Reshaping a Nanobody Surface Against the Phosphocarrier Protein HPr

A binding site that mixes greasy patches with charged groups asks two things of a partner at once. Nonpolar surface must be covered by side chains of suitable size and shape, while each charged group needs an opposite charge or a polar partner, because burying it without one is costly. The site considered here, on the phosphocarrier protein HPr from Eubacteriales incertae sedis, is of this kind. HPr relays phosphate in the bacterial system that takes up sugars, and the chain used here may be a single domain of it. The binder is a nanobody, a single antibody domain that reaches its target mainly through three loops, CDR1, CDR2 and CDR3. The structures and binding effects described below were all computed; none was measured at the bench.

Target sequence: MAEMHTKIKNKTGLHARPASAFTEFCKGYPNEITLLNGEKEINPKSIISILAGGISKGTELKVVVEGEDAGKVCREIAGFLDGLEG

Starting nanobody sequence: QVQLQESGGGLVQAGGSLRLSCAASGRTGILFAMGWFRQAPGKEREFVATIDLILDSTYYTDSVKGRFTISRDNAKNTVYLQMNSLKPDDTAVYYCAAPSRYIDEGTKEEDYDYWGQGTQVTVSS

Predicted structure:
């Protein structure tokens, strides 16, 4: 299990094409992945879960990854989120 | 670091076809997109086509729509630019490029961080 924190910096947060791209990106991993927005659990492999997750500019997220290569996978997912602009 | 190597350029008659390839290598980063730019003599480098490697969406500059097709081969981390119905105005050095982060509709040169060395395409009349 690995976990990292990241902060959403882009203006629109995880909506529209960034959300779709992030979902597809996360689906490429076999790992169990969870985003935590405070107490709210978000499944990043589900676009509906992401859109319902209330992820906007300034949101702090905890990325939790289980399974093989969890450390590397966690860094890549947090890196995707940290790199968003807009 | 990502390294990009273009190939497939050459001399072709107007109306002809060429297929450019861009092979990506390196042990870092995820390839979010790959794009093609070109620079004709005496002109600034301009956007040609890009593919979003996460969503598989493609974008083209207007002057190449319907003639050029960008595609990918996941097994080799290679992107192709199929260029049909070539015109003398397509003569340029063609560059492959990749960003270091996810970019939506990456049509601007500044969106890209890694660049190949370029391959010459010459279309004779």
């Amino acid at each position: 299990m690995a976990e990292m924190h990241t902060k959403i910096k882009n203006k629109t947060g995880l909506h529209a094409r960034p959300a779709s791209a992030f979902t597809e990106f996360c689906k490429g991993y076999p790992n169990e992945i969870t985003l935590l927005n405070g107490e709210k659990e978000i499944n990043p492999k589900s676009i509906i879960s992401i859109l319902a997750g209330g992820i906007s500019k300034g949101t702090e997220l905890k990325v939790v990854v289980e399974g093989e290569d969890a450390g590397k996978v966690c860094r890549e997912i947090a890196g995707f989120l940290d790199g968003l602009e807009g | 670091q990502v390294q990009l190597q273009e190939s497939g350029g050459g001399l072709v008659q107007a109306g002809g076809s060429l297929r450019l390839s861009c092979a990506a290598s390196g042990r870092t980063g995820i390839l979010f997109a790959m794009g093609w730019f070109r620079q004709a003599p005496g002109k600034e480098r301009e956007f040609v086509a890009t593919i979003d490697l996460i969503l598989d969406s493609t974008y083209y500059t207007d002057s190449v729509k319907g003639r050029f097709t960008i595609s990918r081969d996941n097994a080799k981390n290679t992107v192709y630019l199929q260029m049909n119905s070539l015109k003398p105005d397509d003569t340029a050095v063609y560059y492959c490029a990749a960003p270091s982060r996810y970019i939506d509709e990456g049509t601007k040169e500044e969106d890209y961080d890694y660049w190949g060395q370029g391959t010459q395409v010459t279309v004779s009349s």

Residues in both chains are numbered sequentially, not by an antibody scheme. On the target, Ala21, Phe25 and Phe80 offered nonpolar surface, Arg17 carried a positive charge, and Glu24, Glu76 and Glu85 carried negative ones. In the starting model, the binder's Ile30 and Phe32 (CDR1), Ile54 and Leu55 (CDR2) and Tyr102 (CDR3) covered the nonpolar parts. Asp52 in CDR2 and Asp104 in CDR3 formed salt bridges with target Arg17, Ser57 and Tyr59 in CDR2 hydrogen-bonded to it, and Arg101 in CDR3 paired with target Glu85. This nanobody was the first parent; each later design was compared with the best one so far.

The first design carried Leu55→Phe. In the parent, Leu55 lay in CDR2 against target Ser20, Ala21 and Glu24, a narrow strip of small and polar groups. Set against the parent, the design was predicted to underperform by a wide margin, and the parent was kept. The phenylalanine could not be placed reliably in the model, so its contacts are unknown. A plausible reason is size: a flat aromatic ring is bulkier than leucine's branched chain and may not fit the same space.

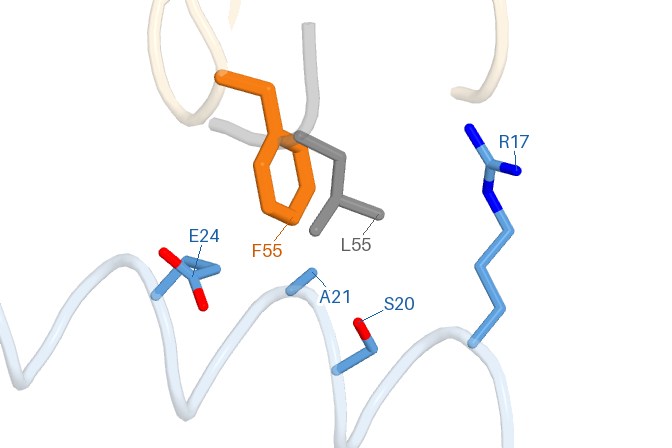
Close-up of Leu55→Phe, with the old side chain in gray, the new one in orange and target residues Arg17, Ser20, Ala21 and Glu24 in blue. Only one of the repeated predictions is pictured each time, with dashes for its possible hydrogen bonds; some don't hold up in repeat predictions, and the text doesn't count them.

The next design, from the same parent, carried Tyr102→Trp. Tyr102, in CDR3, rested on target Ala21 and Phe80. With the mutation, the binder was predicted to grip the target far worse, and the parent stayed in place. No trustworthy position emerged for the tryptophan. Both side chains are aromatic, and the contacts do not explain so large a loss.

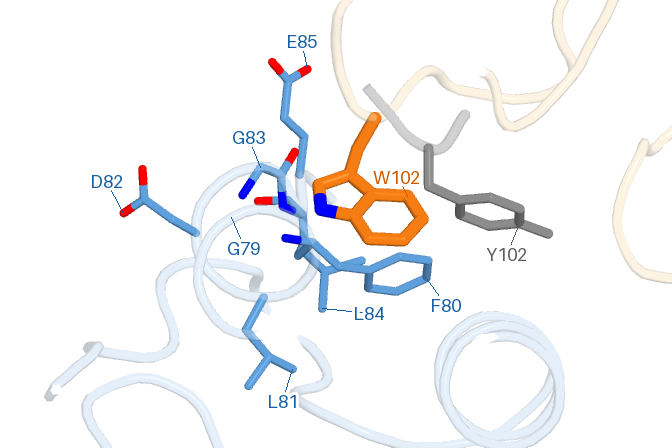
Close-up of Tyr102→Trp, the variant laid onto the earlier design's pose, with target residues Gly79 to Glu85 drawn.

Phe32→Tyr came next. Phe32, in CDR1, sat against the ring of target Phe80. Carrying this mutation, the binder was computed to be probably stronger than the parent, and it became the new parent. Tyr32 kept the contact with target Phe80 and gained no other. The change amounts to one added hydroxyl, which may suit an aromatic ring at a partly exposed edge, though the contact list itself does not account for the improvement.

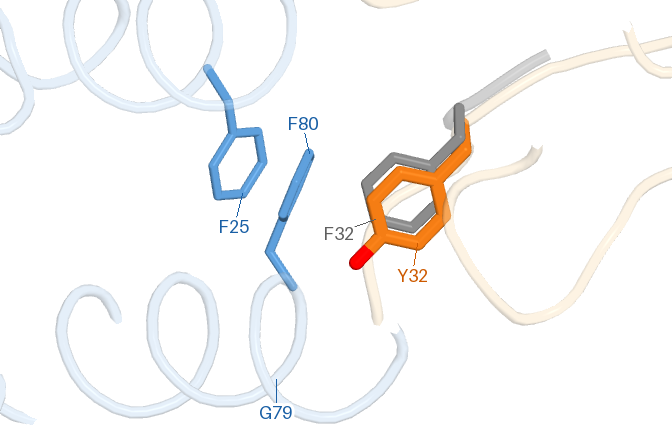
Close-up of Phe32→Tyr, with target residues Phe25, Gly79 and Phe80.

Asp52→Asn was then made in the Tyr32 parent. Asp52, in CDR2, formed a salt bridge with target Arg17. The mutation appeared, in the modelling, to impair binding severely, and it was not carried forward. Asn52 held no lasting contact with the target. Asparagine is close to aspartate in size but has no charge, so the likely loss is the attraction to the arginine.

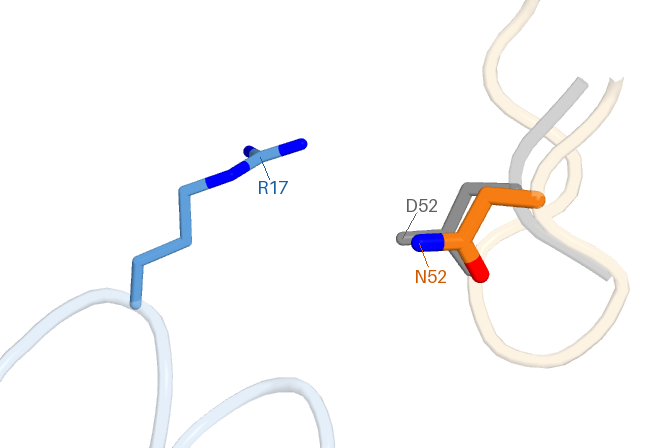
Close-up of Asp52→Asn, with target residue Arg17.

Position 32 was revisited with Tyr32→Gly, which replaced the ring lying against target Phe80 with a single hydrogen. Compared with the parent, this design was predicted to fall far short, so Tyr32 was retained. The model gave no dependable placement for the glycine. The simplest inference is that a residue without a side chain cannot replace the aromatic surface that had covered target Phe80.

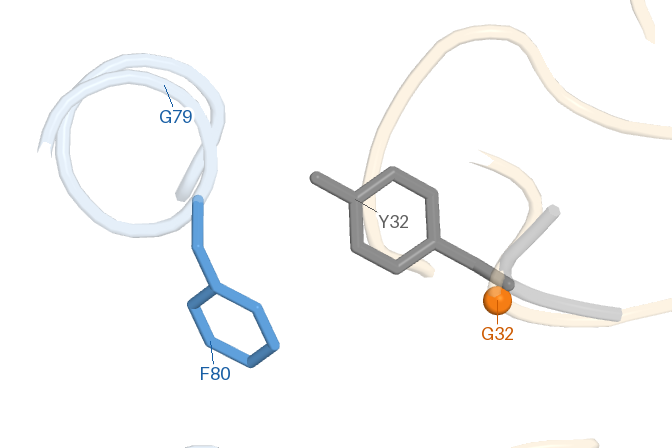
Close-up of Tyr32→Gly, the variant laid onto the earlier design's pose, with target residues Gly79 and Phe80.

A double change followed, Tyr59→Arg + Tyr102→Arg. Tyr59, in CDR2, hydrogen-bonded to target Arg17, while Tyr102, in CDR3, touched target Ala21, Phe80 and Leu84. With both mutations, the binder was predicted to hold the target much less well, and neither was kept. Neither arginine could be positioned with confidence. New positive charge near target Arg17, and on a largely nonpolar patch, is a reasonable suspect, but the two mutations were made together and their shares cannot be separated.

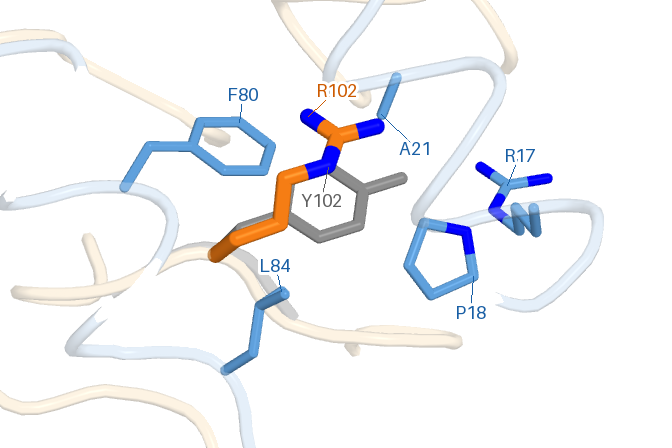
Close-up of Tyr102→Arg, the variant laid onto the earlier design's pose, with target residues Arg17, Pro18, Ala21, Phe80 and Leu84.

Leu55→Phe was then tried again, now in the parent containing Tyr32. Leu55 still lay against target Ser20, Ala21 and Glu24. Carrying phenylalanine there, the binder was probably much weaker than the parent, according to the prediction, and Leu55 stayed. Once more the new ring had no reliable placement. The change at position 32 had not made room for it, which is consistent with the earlier suspicion about size.

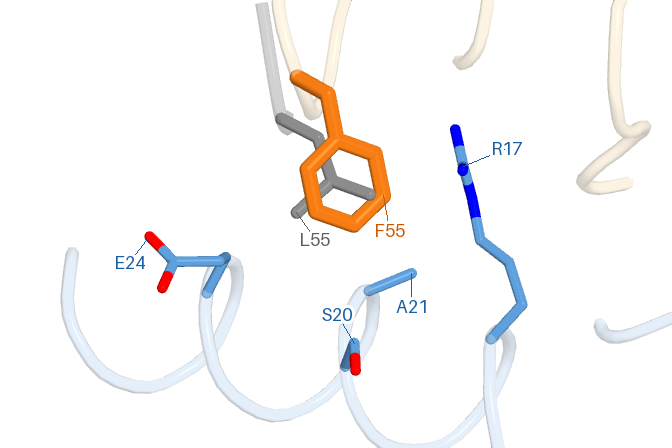
Close-up of Leu55→Phe in the later parent, with target residues Arg17, Ser20, Ala21 and Glu24.

The following design carried Asp104→Arg. Asp104, in CDR3, both rested on target Arg17 and formed a salt bridge with it. The mutation was modelled as greatly impairing binding, and the parent was unchanged. The new side chain could not be placed with any assurance. Charge offers the likely reason: the swap replaced an attraction to target Arg17 with a repulsion between two positive groups.

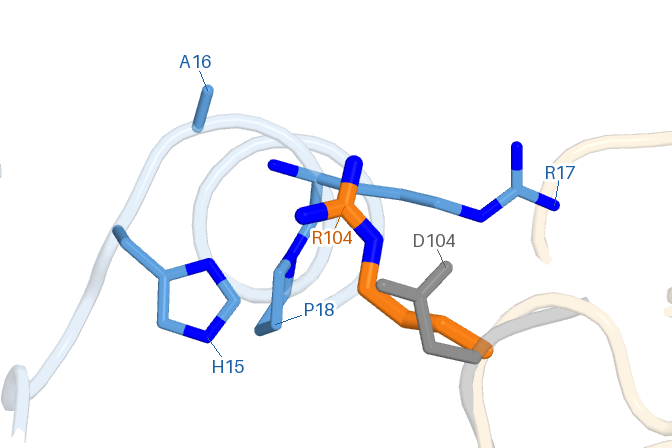
Close-up of Asp104→Arg, the variant laid onto the earlier design's pose, with target residues His15, Ala16, Arg17 and Pro18.

Leu31→Ile + Gly106→Pro altered two residues, one in CDR1 and one in CDR3, that had no lasting contact with the target. Measured against the parent, the design was predicted to perform about equally, and the parent was retained. The new isoleucine and proline also made no lasting contact, which fits the small effect. The salt bridge between Asp52 and target Arg17 was missing from this model, however, without any clear predicted penalty.

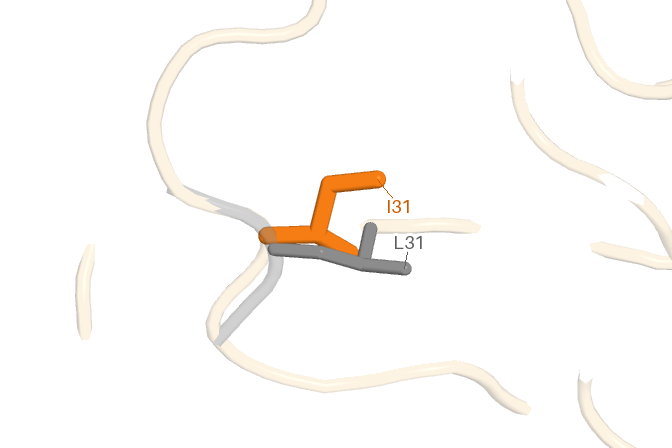
Close-up of Leu31→Ile, where no target residue is close enough to be drawn.

Arg101→Tyr addressed the far end of CDR3, where Arg101 lay against target Gly83 and Glu85. With tyrosine there, the binder was predicted to grip the target far worse, so Arg101 was kept. The tyrosine had no well-defined position. Losing a positive charge beside the acidic Glu85 is the likeliest cause.

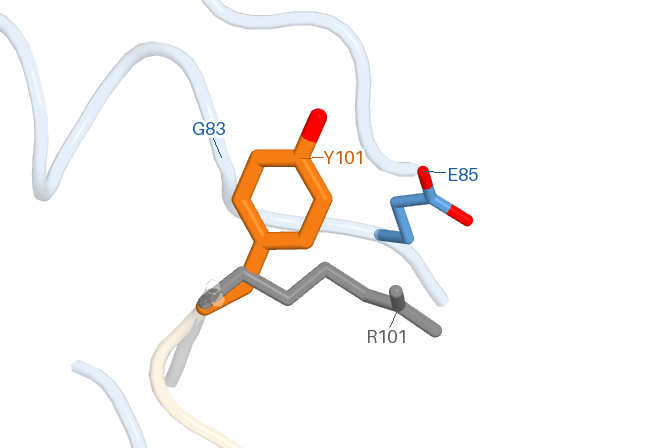
Close-up of Arg101→Tyr, the variant laid onto the earlier design's pose, with target residues Gly83 and Glu85.

Tyr102→Thr was the next mutation. In this parent, Tyr102 covered target Ala21, Phe80 and Leu84. Carrying threonine, the binder was probably a much weaker one than the parent, by the model's estimate, and the mutation was dropped. No sound placement was found for the threonine. It is small and has no ring, so it probably left much of that nonpolar patch uncovered.

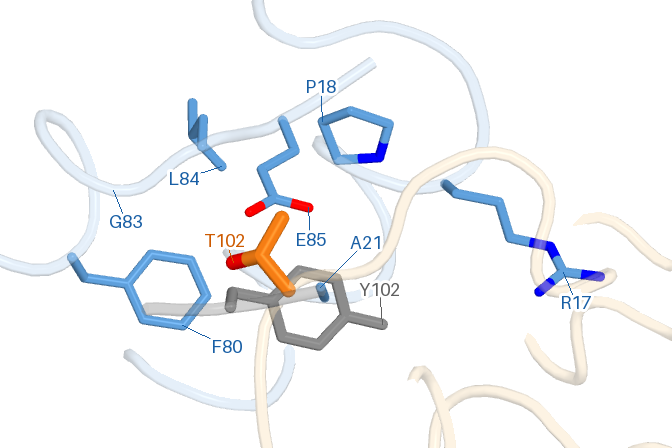
Close-up of Tyr102→Thr, with target residues including Arg17, Ala21, Phe80 and Leu84.

Ile30→Val + Ser57→Asp came as a pair. Ile30, in CDR1, rested against target Phe25 and Glu76; Ser57, in CDR2, hydrogen-bonded to target Arg17. Together they appeared, in the prediction, to enhance binding, and the design became the new parent with both mutations. Val30 kept the same two neighbors, while Asp57 formed a salt bridge with target Arg17. The added opposite charge is the more visible change, but the pair was never split, so the gain cannot be assigned to either residue.

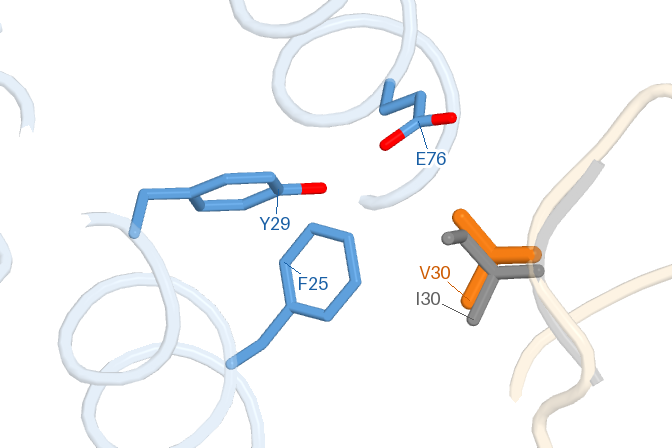
Close-up of Ile30→Val, with target residues Phe25, Tyr29 and Glu76.

In this parent, Tyr32→Glu replaced the CDR1 ring that sat on target Phe80 with an acidic chain. Compared with the parent, the design was predicted to do far worse, and Tyr32 remained. The glutamate could not be located reliably. A charged, nonaromatic group is a poor match for the face of a phenylalanine, which probably explains the loss.

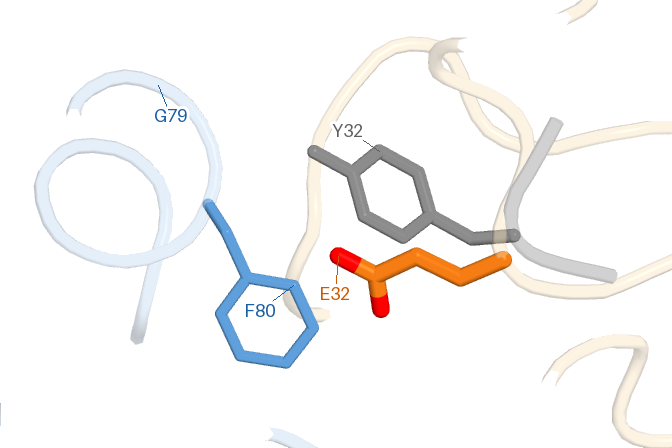
Close-up of Tyr32→Glu, the variant laid onto the earlier design's pose, with target residues Gly79 and Phe80.

Leu55→Gly then removed the CDR2 side chain that, in this parent, lay against target Arg17, Ala21 and Glu24. With glycine, the binder was predicted to grip the target far worse, and the parent was kept. The glycine's position was not dependable. The probable reason is the loss of nonpolar surface over target Ala21 and its neighbors.

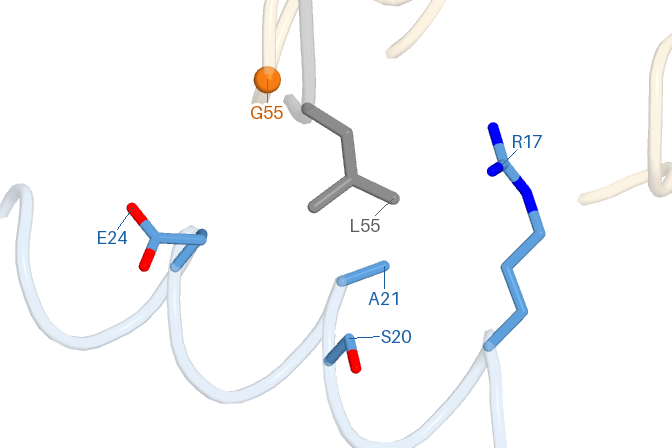
Close-up of Leu55→Gly, the variant laid onto the earlier design's pose, with target residues Arg17, Ser20, Ala21 and Glu24.

Asp104→Gly tested the CDR3 aspartate again, still in contact and in a salt bridge with target Arg17. Carrying glycine, the binder was probably weaker than the parent, by a plain margin in the prediction, and Asp104 stayed. Gly104 kept only a trace of contact with target Arg17. The likely cause is the missing negative charge, since glycine cannot form the salt bridge.

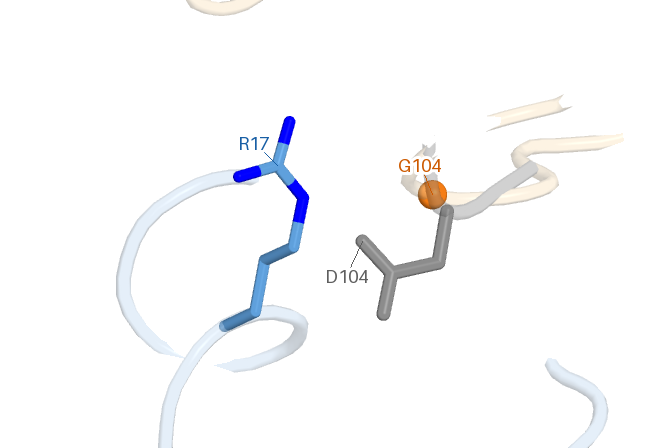
Close-up of Asp104→Gly, with target residue Arg17.

Tyr59→Val removed the CDR2 tyrosine that hydrogen-bonded to target Arg17. In the modelling, the mutation appeared to leave binding about the same, and the parent was retained. Val59 had no lasting contact with the target. Asp57 now lay more closely against target Arg17, which may have offset the lost hydrogen bond.

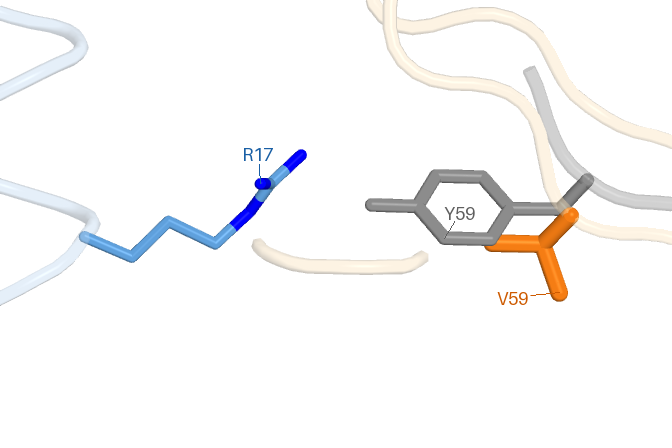
Close-up of Tyr59→Val, with target residue Arg17.

Tyr102→Trp was then repeated in the parent that held Val30, Tyr32 and Asp57. Tyr102 rested on target Ala21 and Phe80. Set against this parent, the design was predicted to outperform it, and it became the new parent. Trp102 reached target Arg17, Pro18, Ala21, Phe80 and Leu84. Asp52 lost its salt bridge with target Arg17, and Leu55 its contact with the same residue. The larger aromatic surface probably more than repaid those losses. Why the same mutation fared so badly in the starting nanobody is not explained by the contacts; the surrounding sequence evidently mattered.

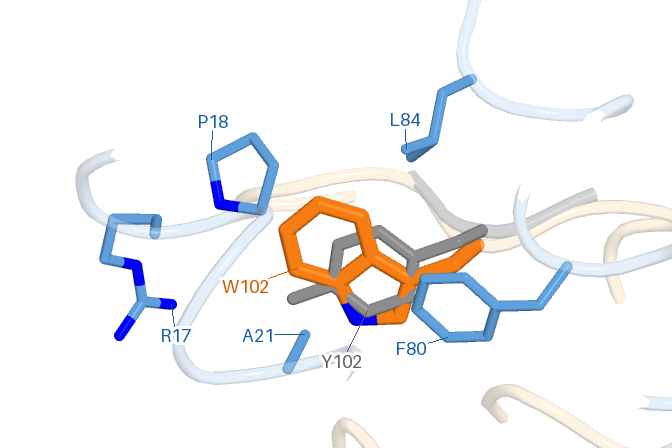
Close-up of Tyr102→Trp in the later parent, with target residues Arg17, Pro18, Ala21, Phe80 and Leu84.

Ile54→Val + Trp102→Tyr followed. Ile54, in CDR2, lay against target Ala21, Glu24 and Phe25, and Trp102 covered the five residues just named. With both mutations, the binder was predicted to grip the target worse, and neither was adopted. Val54 kept all of its neighbors, but Tyr102 touched only target Ala21 and Phe80. The Asp52 salt bridge and the contact between Leu55 and target Arg17 both returned, without rescuing the design. The reduced aromatic surface is a likely cause, though a contribution from Val54 cannot be excluded.

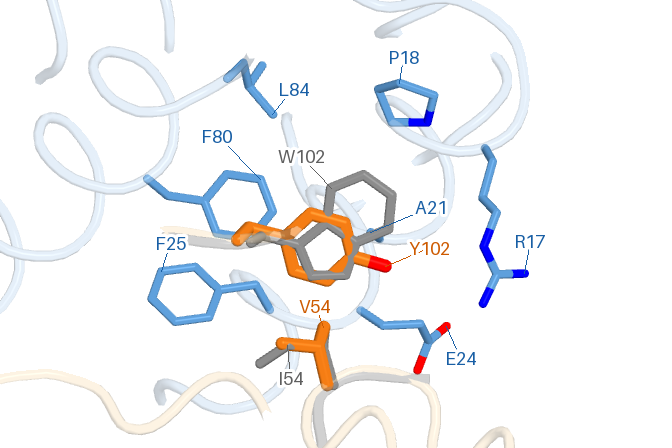
Close-up of Trp102→Tyr and Ile54→Val, with target residues Arg17, Pro18, Ala21, Glu24, Phe25, Phe80 and Leu84.

That was the last design, and the parent it failed to displace was the best overall. It differs from the starting nanobody by Ile30→Val, Phe32→Tyr, Ser57→Asp and Tyr102→Trp, and was predicted to bind far better than that start.

Sequence of the best design: QVQLQESGGGLVQAGGSLRLSCAASGRTGVLYAMGWFRQAPGKEREFVATIDLILDDTYYTDSVKGRFTISRDNAKNTVYLQMNSLKPDDTAVYYCAAPSRWIDEGTKEEDYDYWGQGTQVTVSS

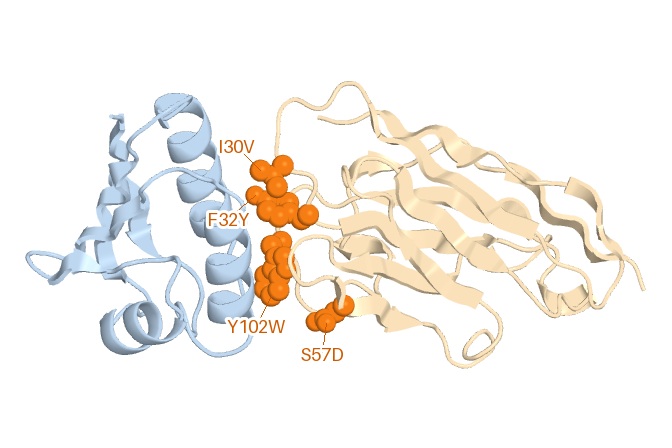
The whole final complex, with the target in pale blue, the binder in pale orange and the side chains that differ from the start shown as orange spheres.

Taken together, the predictions favor a binder that treats this site as a nonpolar surface with a positive charge beside it. Over target Ala21, Phe80 and Leu84, position 102 needs a large aromatic side chain. Tryptophan was favored once Val30, Tyr32 and Asp57 were present but not in the starting nanobody, and threonine was strongly disfavored. Position 32 also needs a ring against target Phe80: tyrosine was favored over phenylalanine, while glycine and glutamate were poor. Position 55 calls for leucine, since phenylalanine and glycine both fared far worse. Positions 30 and 54 suit branched aliphatic side chains, although valine was tested at each only alongside another mutation.

Target Arg17 calls for negative charge. Asp104 is the clearest case, with glycine worse and arginine far worse. Asp57 arrived in a favorable pair, so its own share remains uncertain. Asp52 should not be exchanged for asparagine on this evidence, yet its salt bridge vanished from two other models without a predicted loss, so that contact alone may not explain its importance. At the other end of the site, Arg101 is favored near target Glu85, and tyrosine was a poor substitute.

Some positions leave more freedom. Tyr59 could become valine with little predicted change once Asp57 was in place, and the joint mutation of Leu31 and Gly106 was nearly neutral. What the predictions advise against is removing side chains that cover the nonpolar surface, placing positive charge beside target Arg17, and assuming that a mutation rejected in one parent will fail in every other.